The target was a cyclase from Nonomuraea, and the difficulty of the chosen site lay in its mixed chemistry. Nonpolar side chains such as Leu62, Leu78, Ile82, Pro84 and Trp89 offered surface that a binder could cover with its own nonpolar groups. Between and around them, however, stood charged residues (Arg66, Lys93, Glu56, Asp57) and polar ones (Asn75, Thr76, Ser79), which lose their contacts with water when covered and need partners in return. A binder therefore had to place grease and polarity side by side. Every structure and every binding outcome described here was computed by a structure prediction model; none was measured in a laboratory.

The target chain had the sequence MQRTLIVAKMDAANADAVAALFAKSDASELPHLIGASRRTLFRFHDLYFHLVEAGEDITDGLYKARSTELYKELNTGLSEFISPYDPNWREPKDAMATPFYHWEA

The binder was a 70-residue minibinder of three helices, and it began as SAEEIMDEFTDALIEIAEEGSEDFEEEFYEAWEDFVEKAKKEEGSDKLIREGWFLMITVFFLAYASLKSQ

In the starting model the third helix supplied most of the interface. Trp53, Phe54, Ile57 and Phe61 made nonpolar contacts, while Arg50 and Glu51 made hydrogen bonds. The first two helices added Asp7, Ile14, Glu25, Tyr29 and Trp32. In each round, changes were made to the best design so far, here called the working design.

The first round combined E51L + F61L, both on the third helix. The binder's Glu51 had hydrogen-bonded to the target's Thr76, and Phe61 had lain against Gln2, Arg3, Thr4 and Val52. The prediction for the pair was a worse binder, so the starting design remained the working design. The model did not place the altered side chains reliably, so no new contacts could be read. A likely reason is that leucine cannot form the hydrogen bond that glutamate had offered Thr76.

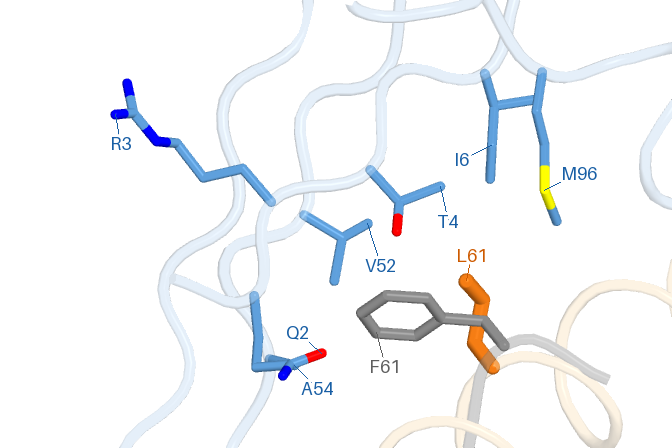
Close-up of F61L near target residues Arg3, Thr4 and Val52, with the old side chain in gray, the new one in orange and the target's residues in blue. These views use one predicted model apiece and draw its polar contacts as dashes; the text follows the consensus of the predictions, so the two can differ.

The next round made one change, T58K, also on the third helix. Thr58 had no lasting contact with the target, although it sat in the neighborhood of Arg66 and Tyr71. By the model's estimate, T58K seemed to hurt binding, and it was not kept. Again the new side chain had no dependable position. Lysine is long and positively charged, so one plausible cost was repulsion from the target's Arg66.

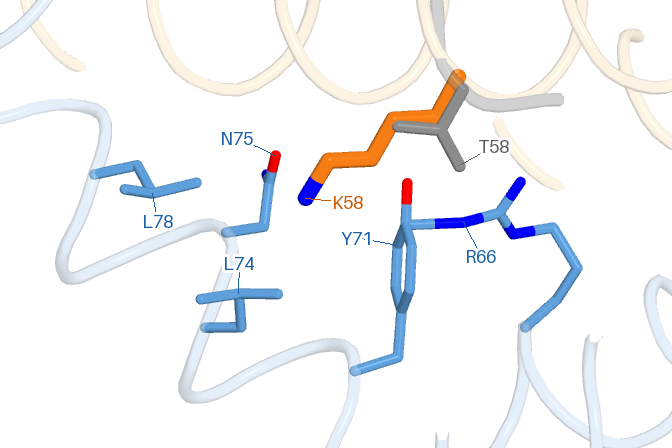
Close-up of T58K, with target residues Arg66, Tyr71, Asn75 and Leu78 among those drawn.

Three changes followed together: M6W + E18R on the first helix and K68R near the end of the third. None of the three original residues had a steady contact with the target. In short, the set seemed to hurt binding in the prediction, and the working design stood unchanged. No trustworthy placement was available for the new side chains, and the contacts do not explain the result. The bulk of tryptophan may have been hard to accommodate, but the round could not separate it from the two arginines.

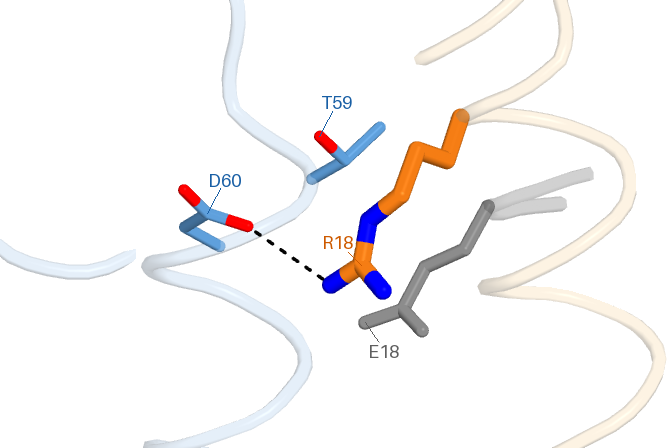
Close-up of E18R beside target residues Thr59 and Asp60.

The following round joined E25Y on the second helix to W53L + F54Y on the third. Glu25 had formed a salt bridge with the target's Lys93. Trp53 had covered Ser83, Pro84, Trp89 and Ala95, and Phe54 had touched Leu78, Ser79 and Ile82. The three changes gave a predicted worse binder and were dropped. The model could not settle where the replacements lay. Leucine is smaller than tryptophan and has no aromatic ring, so poorer coverage of Pro84 and Trp89 was one possible cause among the three changes.

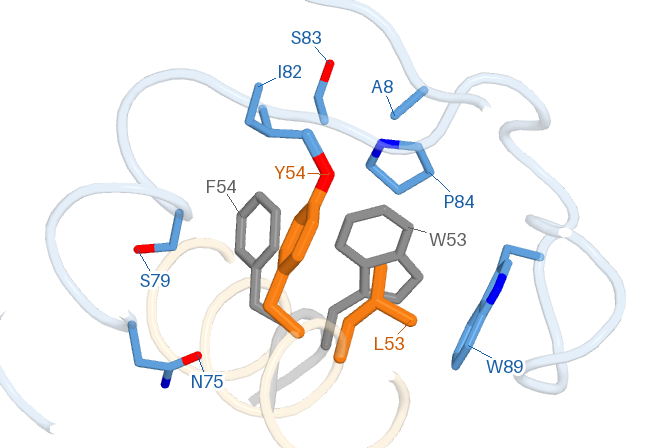
Close-up of W53L and F54Y near target residues Ser79, Ile82, Pro84 and Trp89.

Attention then passed to the first helix, with T10A + I14F. Thr10 had no steady partner, and Ile14 rested on the target's Tyr63. The pair seemed not to matter for binding in the model's comparison, which placed it about level with the working design, so it was not carried forward. Phe14 now lay against Arg66 and Tyr71 instead of Tyr63, Ala10 only grazed Tyr71, and the binder's Leu62 gained contact with the target's own Leu62. Contacts exchanged rather than simply added may account for the even result.

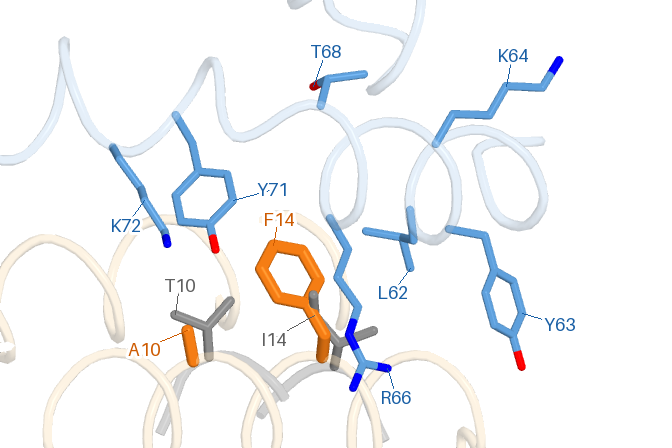
Close-up of I14F and T10A, with target residues Leu62, Tyr63, Arg66 and Tyr71 among those drawn.

The next combination was A17V + E51Q + M56G. Ala17, on the first helix, had no steady target contact. On the third helix, Glu51 hydrogen-bonded to Thr76 and Met56 covered Pro92. In brief, the set seemed to help binding, as predicted, and it became the new working design. Val17 still had no steady contact, Gln51 kept its packing against Thr76 but not the hydrogen bond, and Gly56 only grazed Pro92. Ile57 gained Ala95. These contacts do not show a clear source for the gain, though glutamine did remain a polar partner for Thr76 without glutamate's charge.

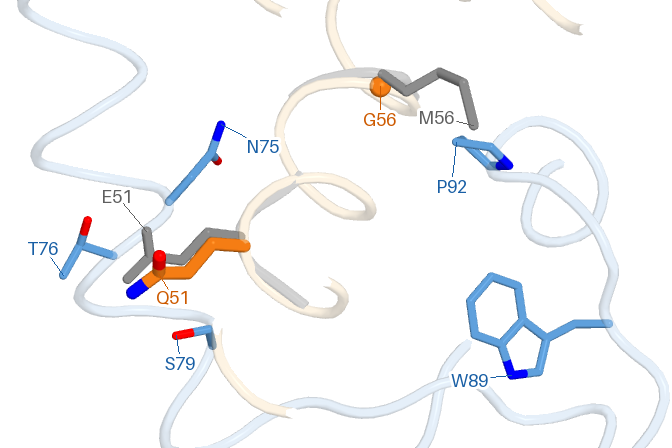
Close-up of E51Q and M56G, with target residues Asn75, Thr76, Ser79 and Pro92 among those drawn.

One change on the second helix came next: E25I, which replaced the partner in the salt bridge with the target's Lys93. The prediction was a worse binder, and Glu25 was retained. Ile25 still lay against Lys93, and several contacts formed elsewhere, but Trp53 lost Ala95 and Phe61 lost Gln2 and Arg3. Isoleucine has no charge to pair with lysine, which probably weighed against it.

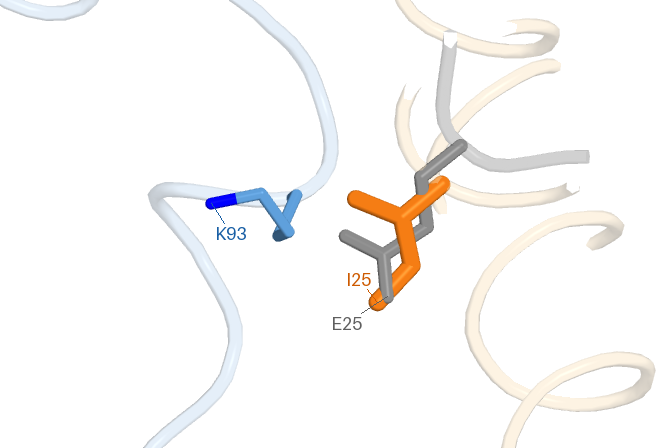
Close-up of E25I beside the target's Lys93.

R50A + L62V then altered two positions on the third helix. The side chain of Arg50 had hydrogen-bonded to the backbone of the target's Ser79, while the binder's Leu62 had touched Ile34 and Ile58. The two changes seemed to hurt binding, according to the model, and the working design was left alone. Ala50 barely met Ser79, whereas Val62 held on to Ile58 and reached the target's Leu62. The likelier loss was at position 50, since alanine's side chain cannot hydrogen-bond, but the two changes were not tested apart.

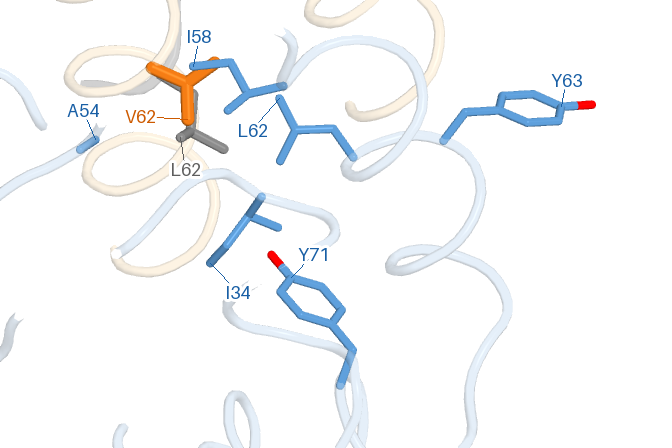
Close-up of L62V, with target residues Ile34, Ile58, Leu62 and Tyr63 among those drawn.

A single change, S66K, followed near the end of the third helix, where Ser66 had only brushed Glu56 and Ile58. In brief, S66K seemed to help binding in the prediction, and Lys66 entered the working design. The new side chain hydrogen-bonded to the target's Thr59. Lysine's greater length and its polar end plausibly let it reach a partner that serine had not.

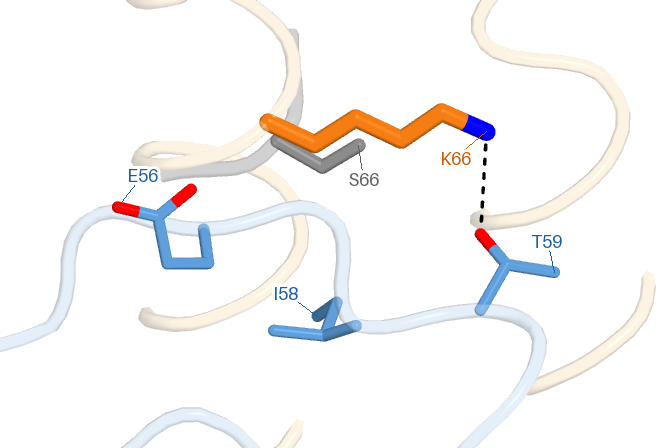
Close-up of S66K near target residues Glu56, Ile58 and Thr59.

The next round paired E3G on the first helix with E25D on the second. Glu3 had lightly touched the target's Lys72, and Glu25 still had its salt bridge with Lys93. The prediction was again for a worse binder, and neither change was adopted. Gly3 lost its slight contact, but Asp25 preserved the salt bridge and Phe28 gained Pro92. The contacts alone therefore do not explain the decline; glycine's tendency to loosen a helix may have contributed.

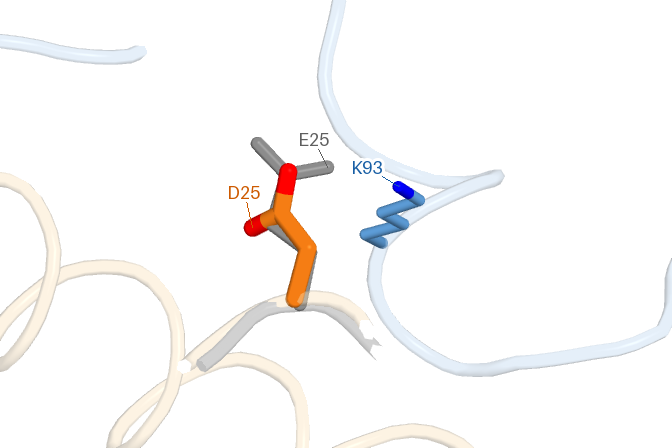
Close-up of E25D beside the target's Lys93.

Three changes on the third helix came next, R50T + F61K + K68L. Arg50 now hydrogen-bonded to the backbone of Ser79 and Ile82. Phe61 covered a broad patch that included Arg3, Thr4, Val52, Ala54 and Met96, and Lys68 grazed Gln2. Together they seemed to hurt binding badly in the model's estimate, and the working design did not move. The new side chains could not be placed with confidence. A charged lysine was a poor match for the nonpolar Val52 and Met96, which may explain part of the loss, though three changes were made at once.

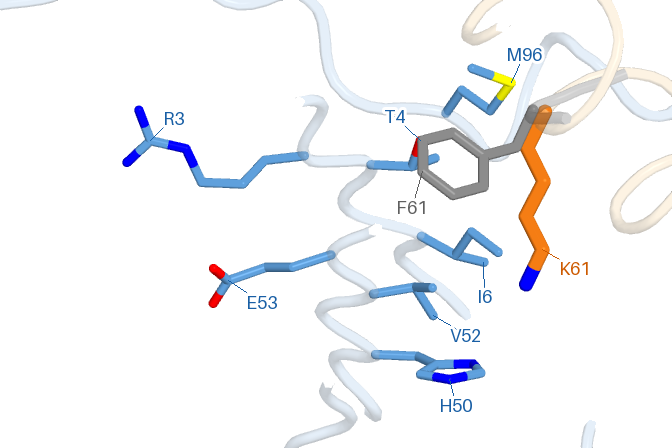
Close-up of F61K, with target residues Arg3, Thr4, Val52 and Met96 among those drawn.

E18K + F61Y then changed the first and third helices. Glu18 had been lying against the target's Thr59 and Tyr63, and Phe61 still covered its broad patch. In short, the pair seemed to hurt binding, as predicted, and was set aside. Lys18 kept only Thr59, Tyr61 kept Thr4, Val52 and Met96 but lost the rest of the patch, and Gln51 lost Thr76. Tyrosine's added hydroxyl may have suited this largely nonpolar spot poorly, although the change at 18 could also have mattered.

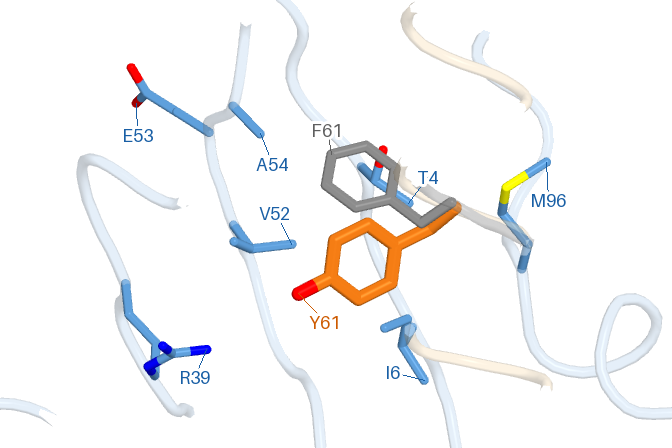
Close-up of F61Y, with target residues Thr4, Val52, Ala54 and Met96 among those drawn.

The third helix was altered again by K47L + F54L + L62A. Lys47 had barely touched Thr76 and Ser79, Phe54 had covered Asn75, Leu78, Ser79 and Ile82, and the binder's Leu62 had met Ile34 and Ile58. The combination gave a predicted better binder, and all three changes were carried forward. Leu47 now lay against Ser79, Leu54 kept Leu78 and Ser79, and Ala62 kept Ile58. Val17 also gained Thr59, and Lys66 gained Asp57. Smaller nonpolar side chains at 54 and 62 may have let the helix settle more comfortably, but the separate contributions are unknown.

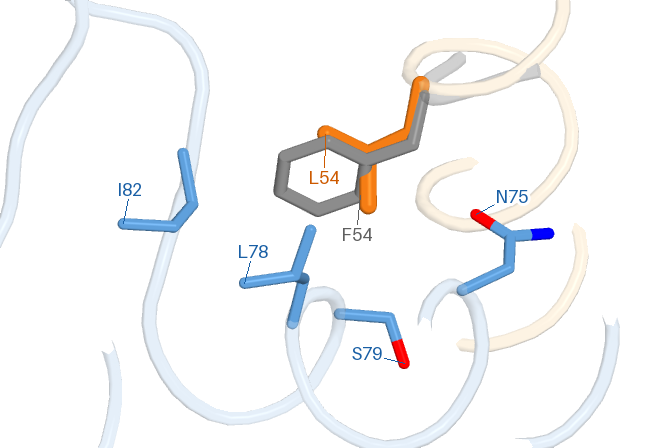
Close-up of F54L near target residues Asn75, Leu78, Ser79 and Ile82.

E25Y returned, this time with S69D in the loop after the third helix. Glu25 formed its salt bridge with Lys93, and Ser69 barely touched the target's Glu56. The two changes seemed to hurt binding severely in the prediction, and the working design kept both original residues. Tyr25 lay against Lys93 without a salt bridge, Asp69 had no steady contact, and Lys66 lost Asp57. Losing the charge pair with Lys93 probably contributed, as did placing a negative aspartate in the vicinity of Glu56.

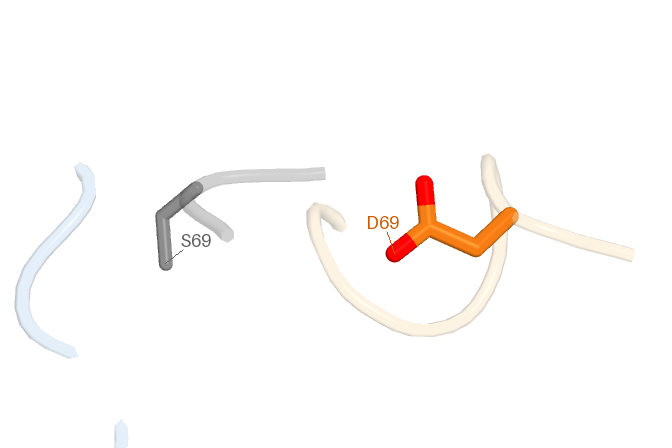
Close-up of S69D, with the old binder laid onto the new pose and no target residue close enough to be drawn.

L55F + F60N were then made on the third helix. Leu55 had rested on the target's Tyr71, and Phe60 on Lys93 and Met96. In brief, the pair seemed to help binding, by the model's reckoning, and it joined the working design. Phe55 touched both Arg66 and Tyr71, while Asn60 kept Lys93 but gave up Met96. Thr10 now hydrogen-bonded to Arg66 and Gln51 reached Asn75, although Leu47 lost Ser79 and Phe61 lost Met96. An aromatic ring at 55 was a good match for Tyr71 and Arg66, a likely but unisolated source of the gain.

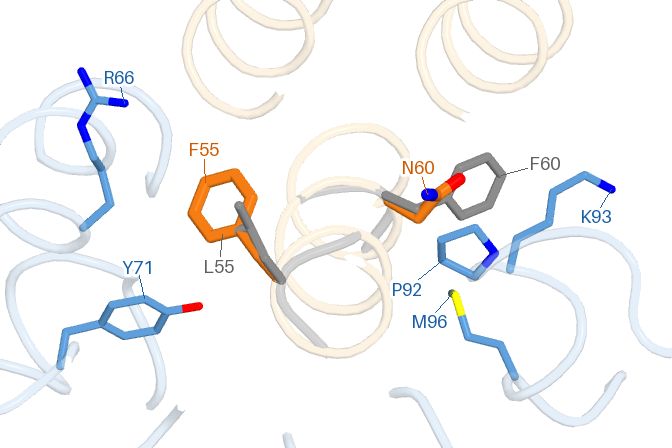
Close-up of L55F and F60N, with target residues Arg66, Tyr71, Lys93 and Met96 among those drawn.

The next round brought E25Y + L54M + F55M. By now Glu25 only grazed the target's Glu91, Leu54 covered Leu78 and Ser79, and Phe55 covered Arg66 and Tyr71. The prediction was a far worse binder, and none of the three was kept. Tyr25 lay against Lys93, Met54 kept only Leu78, and Met55 kept only Tyr71. Thr10 lost its hydrogen bond to Arg66, and Gln51 lost Asn75. Methionine has no aromatic ring to set against Arg66 and Tyr71, which may account for some of the damage.

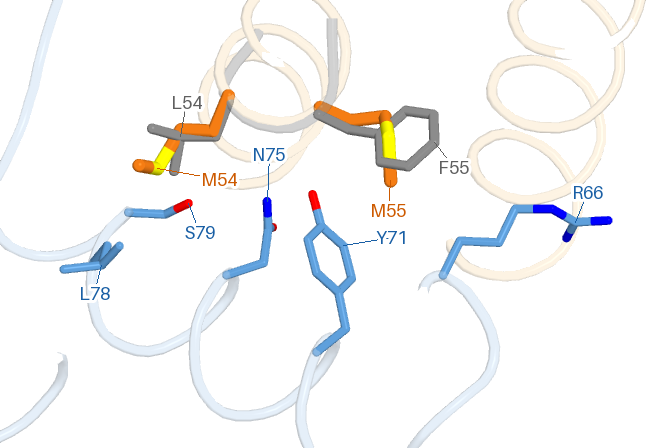
Close-up of L54M and F55M, with target residues Arg66, Tyr71, Leu78 and Ser79 among those drawn.

I14F + D46E followed. Ile14, on the first helix, had touched the target's Leu62 and Tyr63, while Asp46, at the start of the third, had no steady contact. The pair seemed to help binding in the model's comparison, and both changes were accepted. Phe14 kept those two contacts and added Thr59; Glu46 still touched nothing steadily. Asp11 exchanged a salt bridge with Arg66 for a hydrogen bond to Tyr63, and Gln51 hydrogen-bonded to Thr76, while Trp53 lost Ala8 and Ala95. The larger aromatic surface at 14 probably suited Leu62 and Tyr63.

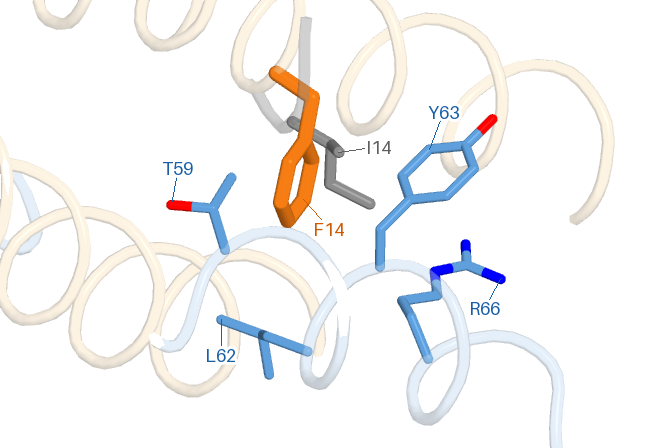
Close-up of I14F near target residues Thr59, Leu62, Tyr63 and Arg66.

That last working design was the best of the series, and it was predicted to bind far better than the starting design. It carried A17V, E51Q, M56G, S66K, K47L, F54L, L62A, L55F, F60N, I14F and D46E, and its interface was modelled with confidence. Its sequence was SAEEIMDEFTDALFEIVEEGSEDFEEEFYEAWEDFVEKAKKEEGSELLIRQGWLFGITVNFAAYAKLKSQ

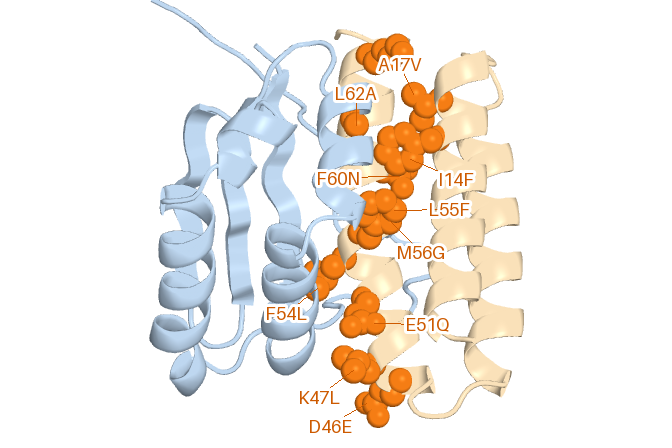
The whole final complex, with the target in pale blue, the binder in pale orange and the side chains that differ from the start shown as orange spheres.

Taken together, the predictions favored a binder whose third helix carried most of the interface. Position 61 called for phenylalanine over Gln2, Arg3, Thr4 and Val52: leucine, lysine and tyrosine all fared worse there, though always alongside other changes. Tryptophan at 53 covered Pro84 and Trp89, and its one replacement, leucine, belonged to a losing set. Leucine at 54 and phenylalanine at 55 appeared in improved designs, facing Leu78 and Tyr71 respectively, whereas methionine at both positions accompanied a large loss.

The polar positions needed equal care. Arginine at 50 hydrogen-bonded to the target's backbone, and both sets that removed it were predicted to be worse. Glutamine at 51 suited Asn75 and Thr76, while leucine there was part of a losing pair. Lysine at 66 had the clearest support, since it helped as a single change, and in the final model it formed a salt bridge with Asp57.

On the first helix, phenylalanine at 14 was neutral in one setting and part of a gain in a later one, so its value seemed to depend on its surroundings. Asp7, Thr10 and Asp11 supplied polar partners for Arg66 and Tyr63. On the second, glutamate at 25 was best left alone: isoleucine was worse by itself, and tyrosine and aspartate were worse in combination, even though the salt bridge with Lys93 did not last into the final model.

The predictions advised against lysine at 58, which was worse on its own, and, less certainly, against a positive charge at 18 or an aspartate at 69 near Glu56. What this target appeared to want was aromatic and nonpolar cover over its greasy patches, with hydrogen-bonding or oppositely charged side chains wherever its polar residues came between them.